# Substitutions in an antibody Fv against TrmB

The target is the sugar-specific transcriptional regulator TrmB from Halobacterium.

Target sequence: MSASQLEQTAGVLSAVRDIESDRRKLVYLYLAVQGGATLDELKADLELPFLTLLRVLPDLRDDGLVANEGSHWVACDA

Starting Fv, with heavy (HC) and light (LC) chains each numbered sequentially: VH: QVQLVQSGAEVKKPGSSVKVSCKASGYIFTSAPISWVRQAPGQGLEYLGIISPEFGETNYNEKFKGRVTITADKSTSTAYMELSSLRSEDTAVYYCARLPGSRGDPYYNKFVWGQGTMVTVSS VL: DVVMTQSPLSLPVTLGQPASISCRSSQSLLDSDGNTYLYWFQQRPGQSPRRLIYEVSNRDSGVPDRFSGSGSGTDFTLKISRVEAEDVGVYYCMQDAVTPLTFGQGTKLEIK

Predicted complex (target, then binder):
């Protein structure tokens, strides 16, 4: 594992600690590790309901943690 | 005040389409999803689908798959529901409803219904 | 789909007396986030529905305190401590834990 990969991992783990709910942590961590995802990928891979994602993703965006880039949601860089 | 105002009553023939509008006011339109629900005469409430106006993402009741299209126009703060291939069984009052949304809006927890739009399908 | 079953479907009540409406879901409405996504709506004659209770037991703004909700898991109850003439209408339970959103059949409350 490269020094760059270790630094990126540490940044993600620090951001996860500041997220107050386990469901929000899960979505943020998935996006950070995968480099982004569509809503359909989030639903399928995390087994989360559509309505849950409509509640979670806007809150994460308003906190500056994720962004919508067309068809994909991405974690914001640290 | 959070308010949803729908377009007027419609009378349609079988096989045609109807498009109902739902104009939102009193809150940030993109902060909350809009759902569509119908009620046949003397019957209960039935979900048609939902849209996130910010992102355009939708979910539809599988019963209506392929016949229902829900859209939103951010510039006019208006949601639309279009039902195609109308049948007499589609005669109902159609409601839009604002569900709770983003906490960035002071009205985030409000659940508000439009006044309803009667759609009558007669042969 | 989650099936929501209400009882009774017809509820004649004497003014000033209590009323109780039951709602049962075909699966638990308790989500992994600890919230229970069960709601009660009132539809007065000729009007749109309005929300009375959100997340089992929380009264919406402007709802009189004679309305209360309770329950957990799959079994839920709406109570009216003293029925008033303005309470006439149809009451629906609803879940939004998963799509499609599903409603109970409705309970028609009438003054006898």
């Amino acid at each position: 594992m490269s020094a760059s990969q270790l630094e990126q991992t540490a940044g993600v783990l620090s951001a996860v600690r500041d997220i107050e709910s386990d469901r929000r942590k899960l979505v943020y961590l998935y996006l950070a590790v995968q480099g982004g995802a569509t809503l359909d990928e989030l639903k399928a891979d995390l087994e989360l309901p559509f309505l849950t994602l409509l509640r979670v993703l806007p809150d994460l965006r308003d906190d500056g943690l994720v962004a919508n880039e067309g068809s994909h949601w991405v974690a914001c860089d640290a | 005040q959070v308010q949803l105002v729908q377009s007027g009553a419609e009378v349609k023939k079988p096989g045609s389409s109807v498009k109902v509008s739902c104009k939102a006011s009193g809150y940030i339109f993109t902060s909350a999803p809009i759902s569509w629900v119908r009620q046949a005469p003397g019957q209960g409430l039935e979900y048609l689908g939902i849209i996130s106006p910010e992102f355009g993402e939708t979910n539809y009741n599988e019963k209506f798959k392929g016949r229902v299209t829900i859209t939103a126009d951010k510039s006019t703060s208006t949601a639309y529901m279009e039902l195609s291939s109308l049948r007499s069984e589609d005669t109902a009052v159609y409601y839009c409803a604002r569900l709770p949304g983003s906490r960035g809006d002071p009205y985030y927890n409000k659940f508000v219904w439009g006044q309803g739009t009667m759609v009558t399908v007669s042969s | 789909d989650v099936v929501m079953t209400q009882s009774p479907l017809s509820l004649p009540v004497t003014l000033g007396q209590p009323a109780s409406i039951s709602c049962r879901s075909s699966q638990s409405l308790l989500d992994s986030d600890g919230n229970t996504y069960l709601y009660w709506f009132q539809q007065r004659p000729g009007q749109s529905p309005r929300r009375l209770i959100y997340e089992v037991s929380n009264r919406d703004s402007g709802v009189p305190d004679r309305f209360s909700g309770s329950g957990s898991g799959t079994d839920f109850t709406l109570k009216i401590s003293r029925v008033e003439a303005e309470d006439v209408g149809v009451y629906y339970c609803m879940q939004d834990a998963v799509t499609p959103l599903t409603f109970g059949q409705g309970t028609k409350l009438e003054i006898k």

All structures and changes in binding here are predictions, not measurements.

## HC E57Y + LC D96S + LC T99N

In the starting Fv, our first template, HC Glu57 rests against target Leu39 and LC Thr99 against target Leu51. LC Asp96 holds target Arg55 through a salt bridge and a backbone hydrogen bond.

The design ranks lower. HC Tyr57 adds contact with target Phe50, but LC Asn99 only grazes target Leu51, and LC Ser96 keeps just the backbone bond. The lost charge pair is a plausible cost, though the three effects cannot be separated.

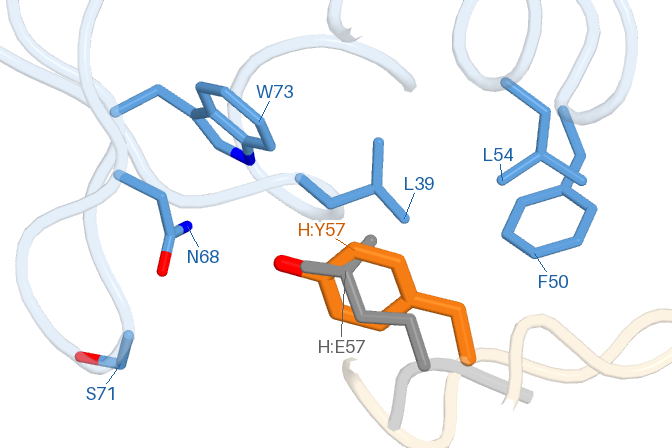
HC E57Y, with the old side chain gray, the new one orange, and target residues including Leu39 and Phe50 blue. Each close-up shows one of several predicted models, with close polar atoms joined by dashes; only those that persist from model to model count as bonds in the text.

## HC S52I

HC Ser52, in CDR-H2, lies against target Leu54. With isoleucine, predicted affinity decreases. The new side chain meets the same leucine, so the contacts offer no explanation; perhaps the space suits a small residue.

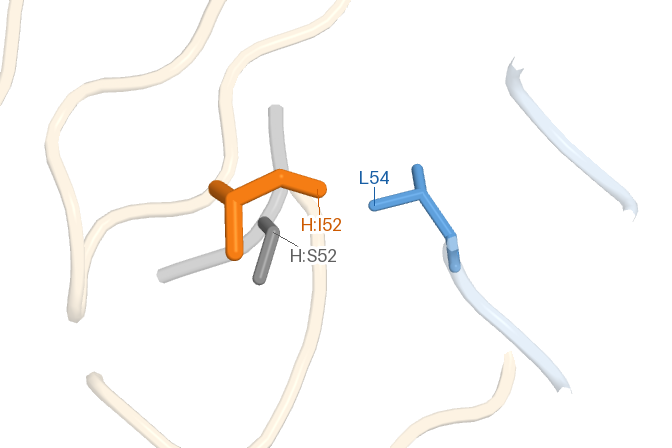
HC S52I beside target Leu54.

## HC N59I + HC G104S + LC D33M

HC Asn59 touches target Phe50, HC Gly104 grazes target Asp62, and LC Asp33 forms a salt bridge with target Arg23.

The ranking hardly moves, and the template stays. HC Ile59 keeps its neighbor, HC Ser104 hydrogen-bonds to target Asp62, and LC Met33 meets target Asp22 and Leu26. Salt bridges to target Arg23 and Arg55 disappear, so gains and losses may cancel.

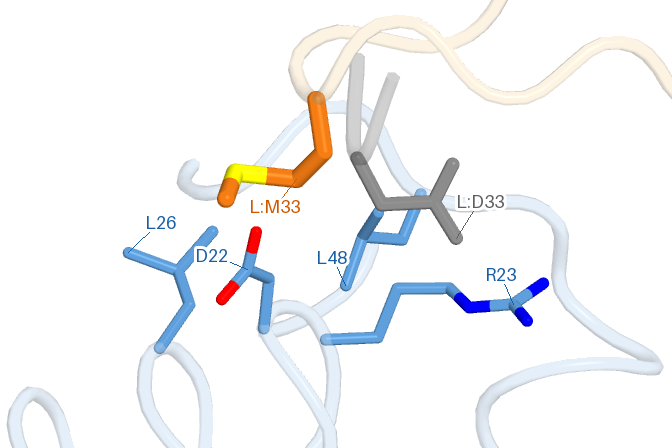
LC D33M near target Asp22, Arg23 and Leu26, with the old binder overlaid on the new pose.

## HC F55L

HC Phe55, in CDR-H2, sits against target Asn68 and Trp73. Predicted affinity is essentially unchanged with leucine, which is not adopted. It loses the asparagine contact but retains the tryptophan, suggesting that hydrophobic contact matters more here than an aromatic ring.

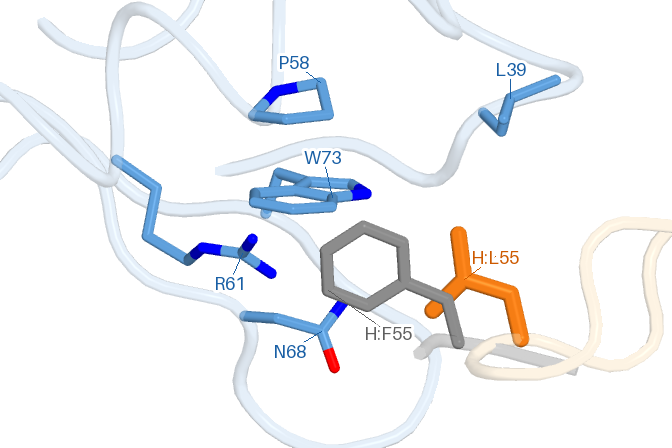
HC F55L near target Asn68 and Trp73.

## HC F55Y + HC P106S + LC V98G

HC Phe55 contacts target Asn68 and Trp73, HC Pro106 has no steady partner, and LC Val98 touches target Pro49.

By the model, this design is far less likely to bind, and it yields no reliable pose. An added hydroxyl or looser CDR3 loops could be responsible, but there are no contacts to judge from.

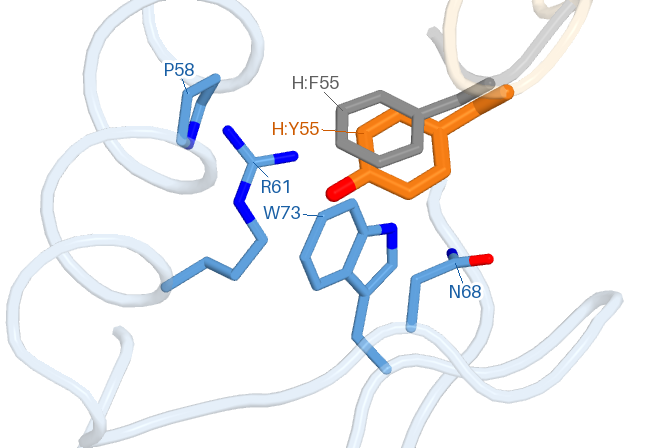
HC F55Y overlaid on the template's pose, near target Asn68 and Trp73.

## LC T99D

LC Thr99, in CDR-L3, leans on target Leu51. Predicted affinity increases with aspartate, and this design becomes the template.

LC Asp99 forms a salt bridge with target Lys43, touches target Pro49 and hydrogen-bonds to the backbone of target Phe50. HC Glu57 also gains a hydrogen bond to target Trp73. The carboxylate probably suits this spot because it can pair with a positive charge and accept a backbone hydrogen bond at once.

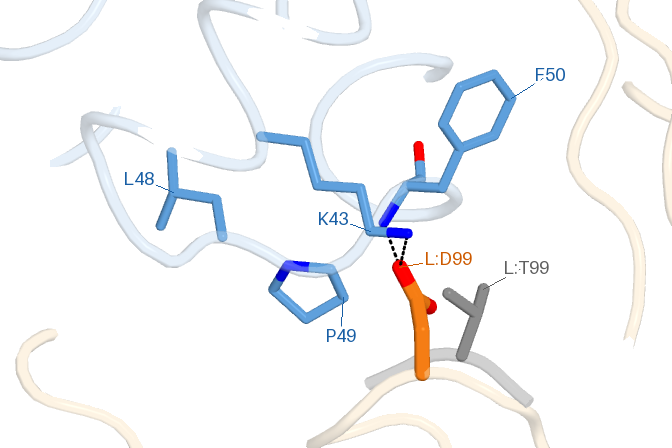
LC T99D near target Lys43, Pro49 and Phe50, with the old binder overlaid on the new pose.

## HC G104K + LC V98G + LC P100E

In the current template, HC Gly104 in CDR-H3 and LC Val98 and Pro100 in CDR-L3 all lack steady target contacts.

The design ranks higher, and all three substitutions join the template. HC Lys104 lies against target Asp62, LC Gly98 makes a backbone-to-backbone hydrogen bond with target Leu51, and LC Glu100 only brushes that leucine. LC Asp33 gains hydrogen bonds to target Ser21 and the Asp22 backbone. Glycine may let the loop approach more closely, and lysine may complement its acidic neighbor, but neither is tested alone.

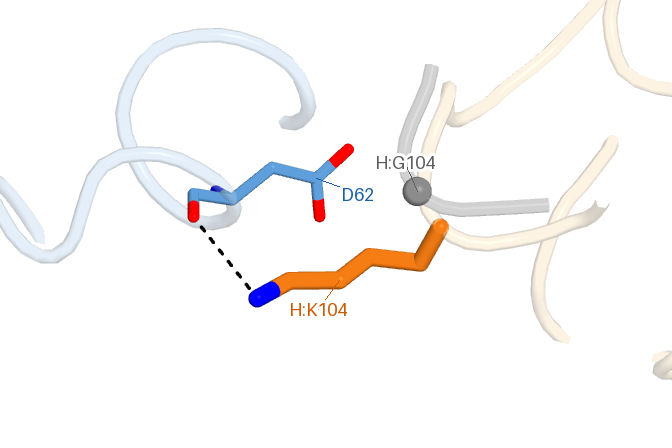
HC G104K beside target Asp62, with the old binder overlaid on the new pose.

## LC Y37W + LC D96N + LC D99G

LC Tyr37 and Asp96 both engage target Arg55, while LC Asp99 holds target Lys43 and Phe50.

Predicted affinity decreases sharply. LC Trp37 and Asn96 still contact the arginine, but the salt bridges to target Arg55 and Lys43 are gone, as is the backbone bond from LC Gly98. Removing two negative charges that face basic residues is the likely cause.

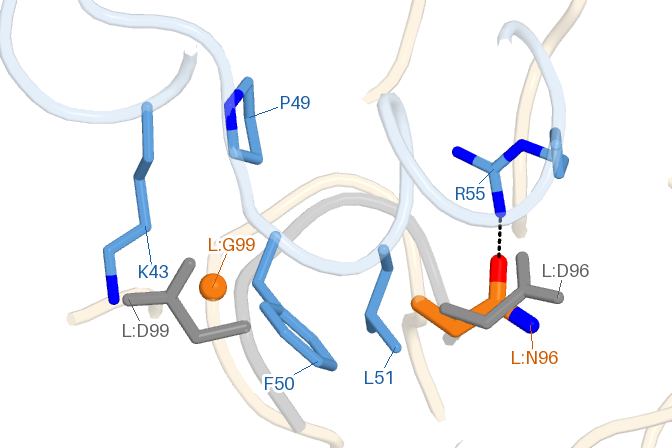
LC D99G and LC D96N near target Lys43, Phe50 and Arg55.

## HC E57H

HC Glu57, in CDR-H2, lies along target Leu39 and Phe50. Histidine ranks about level, so glutamate stays. The ring keeps both contacts, reaches target Leu54 and hydrogen-bonds to target Trp73, showing that extra contacts need not raise predicted affinity.

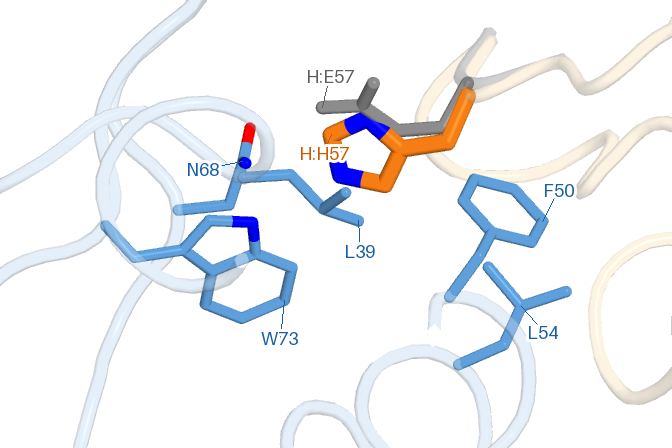
HC E57H among target Leu39, Phe50, Leu54 and Trp73.

## LC A97P

LC Ala97, in CDR-L3, only skims target Pro49, Thr52 and Arg55. The proline design ranks far lower. Nearby, LC Asp96 loses its backbone hydrogen bond to target Arg55, and LC Asp99 its packing against target Phe50. Proline restricts the backbone and probably distorts the loop that positions both aspartates.

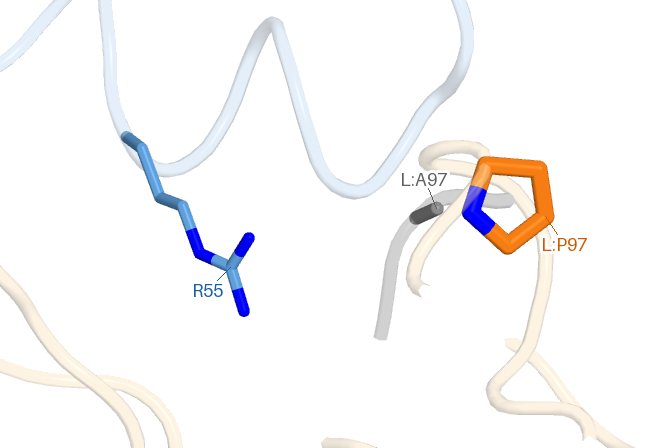
LC A97P beside target Arg55.

## HC T58V + LC D33Y + LC D99V

HC Thr58 grazes target Phe50. LC Asp33 hydrogen-bonds to target Ser21 and the Asp22 backbone, and LC Asp99 pairs with target Lys43.

The model finds binding much less likely and cannot place the Fv with confidence. Neither tyrosine nor valine can reproduce a carboxylate's interactions, which may explain the drop.

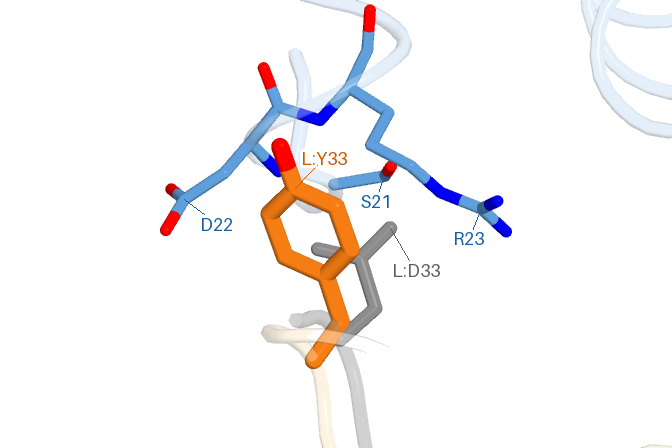
LC D33Y overlaid on the template's pose, near target Ser21, Asp22 and Arg23.

## HC F55W + HC E57V + LC A97D

HC Phe55 meets target Asn68 and Trp73, HC Glu57 meets target Leu39 and Phe50, and LC Ala97 makes only glancing contacts.

Predicted affinity decreases steeply, and no dependable complex emerges. Tryptophan may be too bulky, or aspartate may disturb CDR-L3, but the cause remains unresolved.

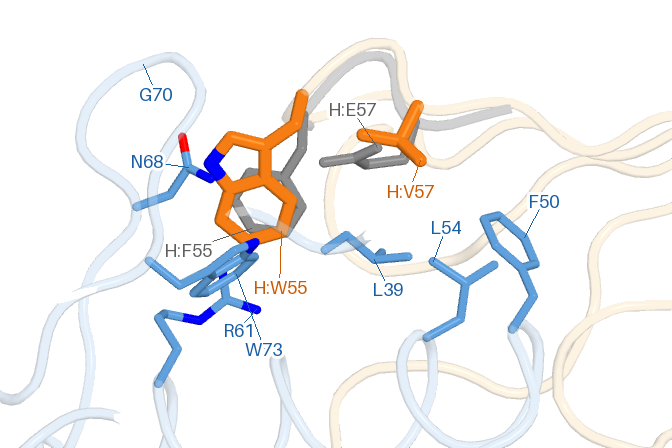
HC F55W and HC E57V overlaid on the template's pose, near target Leu39, Phe50, Asn68 and Trp73.

## HC S52L + LC S32Q + LC D96Y

HC Ser52 and LC Ser32 lightly touch target Leu54 and Arg23, respectively, while LC Asp96 pairs with target Arg55.

This design ranks lower than the template. HC Leu52 presses against target Leu54, and LC Gln32 stays peripheral. LC Tyr96 keeps the backbone bond but trades the salt bridge for packing with target Leu51 and Arg55. Both the lost charge and the bulk at HC 52 echo earlier setbacks, and either could contribute.

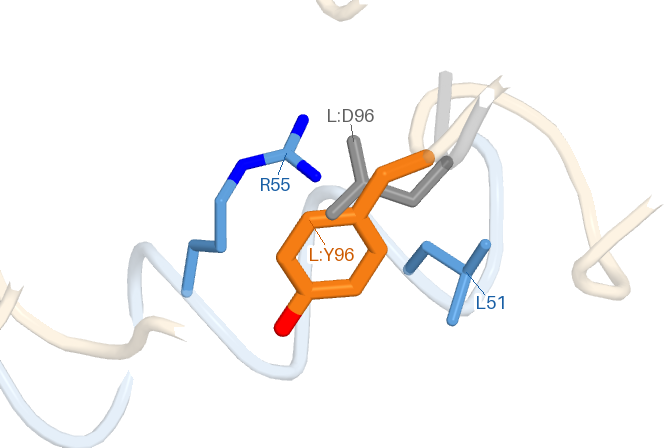
LC D96Y beside target Leu51 and Arg55.

## LC D33Q

LC Asp33, in CDR-L1, hydrogen-bonds to target Ser21 and the Asp22 backbone, while sitting close to the latter's negative charge.

With glutamine, the design is far less likely to bind, by the model. The new residue lies along target Ser21 to Arg23 and bonds to the serine's backbone, but the original hydrogen bonds are lost. Aspartate's short reach and bonding geometry apparently outweigh any repulsion.

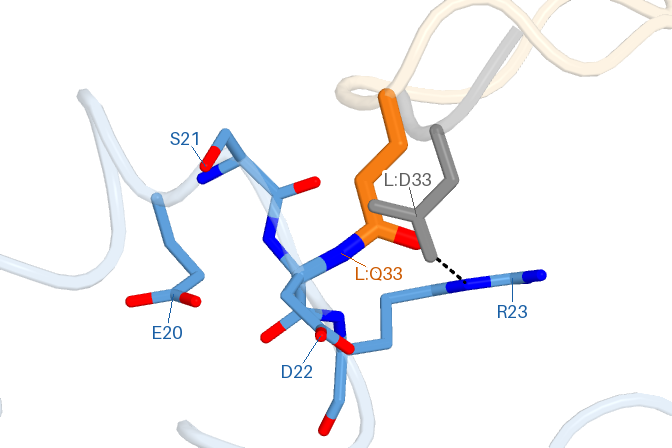
LC D33Q near target Ser21, Asp22 and Arg23.

## HC T58I + LC D33S + LC G98P

HC Thr58 brushes target Phe50, LC Asp33 bonds to target Ser21 and Asp22, and LC Gly98 bonds to the backbone of target Leu51.

The design ranks much lower and has no trustworthy pose. Proline lacks both glycine's flexibility and its amide hydrogen, so it may break the backbone bond, though replacing LC Asp33 could also account for the result.

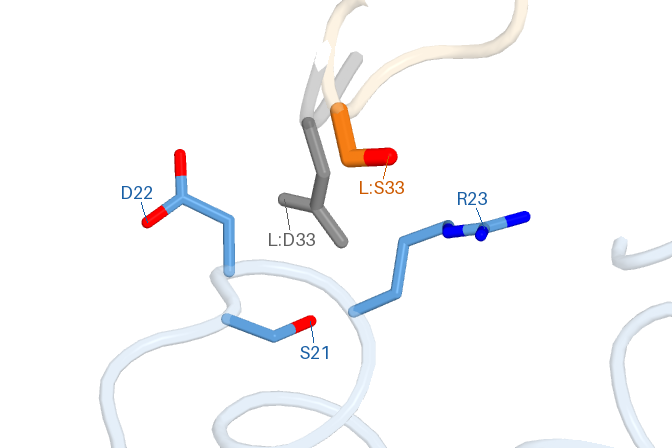
LC D33S overlaid on the template's pose, near target Ser21, Asp22 and Arg23.

## LC T99D + HC G104K + LC V98G + LC P100E

The best design carries these four substitutions and ranks far higher than the start. Its interface is predicted with moderate confidence.

Final sequence: VH: QVQLVQSGAEVKKPGSSVKVSCKASGYIFTSAPISWVRQAPGQGLEYLGIISPEFGETNYNEKFKGRVTITADKSTSTAYMELSSLRSEDTAVYYCARLPGSRKDPYYNKFVWGQGTMVTVSS VL: DVVMTQSPLSLPVTLGQPASISCRSSQSLLDSDGNTYLYWFQQRPGQSPRRLIYEVSNRDSGVPDRFSGSGSGTDFTLKISRVEAEDVGVYYCMQDAGDELTFGQGTKLEIK

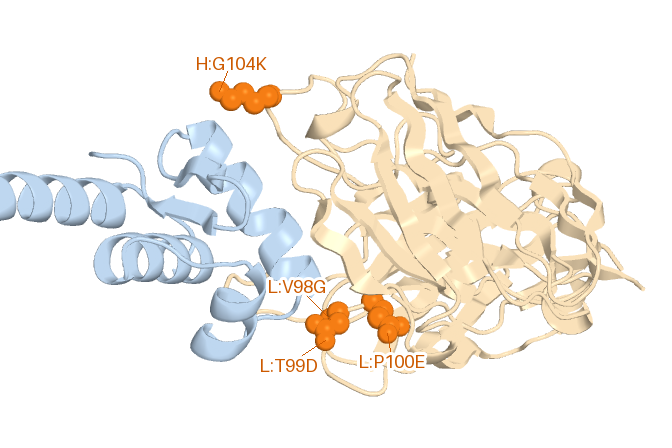
The final complex, with the target pale blue, the binder pale orange and substituted side chains as orange spheres.

## What TrmB wants from a binder

The predictions favor an acidic light chain, with aspartates at LC 31, 96 and 99 facing target Arg23, Arg55 and Lys43, respectively, and another at LC 33 bonding to target Ser21 and Asp22. Single substitutions give the clearest support at LC 33 and 99. Small residues appear to suit LC 97 and 98, while HC Lys104 beside target Asp62 is supported only in combination.

On the heavy chain, CDR-H2 covers target Leu39, Phe50 and Trp73, and HC Glu54 pairs with target Arg61. The model accepts phenylalanine or leucine at HC 55, and glutamate or histidine at HC 57. It disfavors bulk at HC 52, proline at LC 97, and giving up the final design's aspartate interactions for extra packing.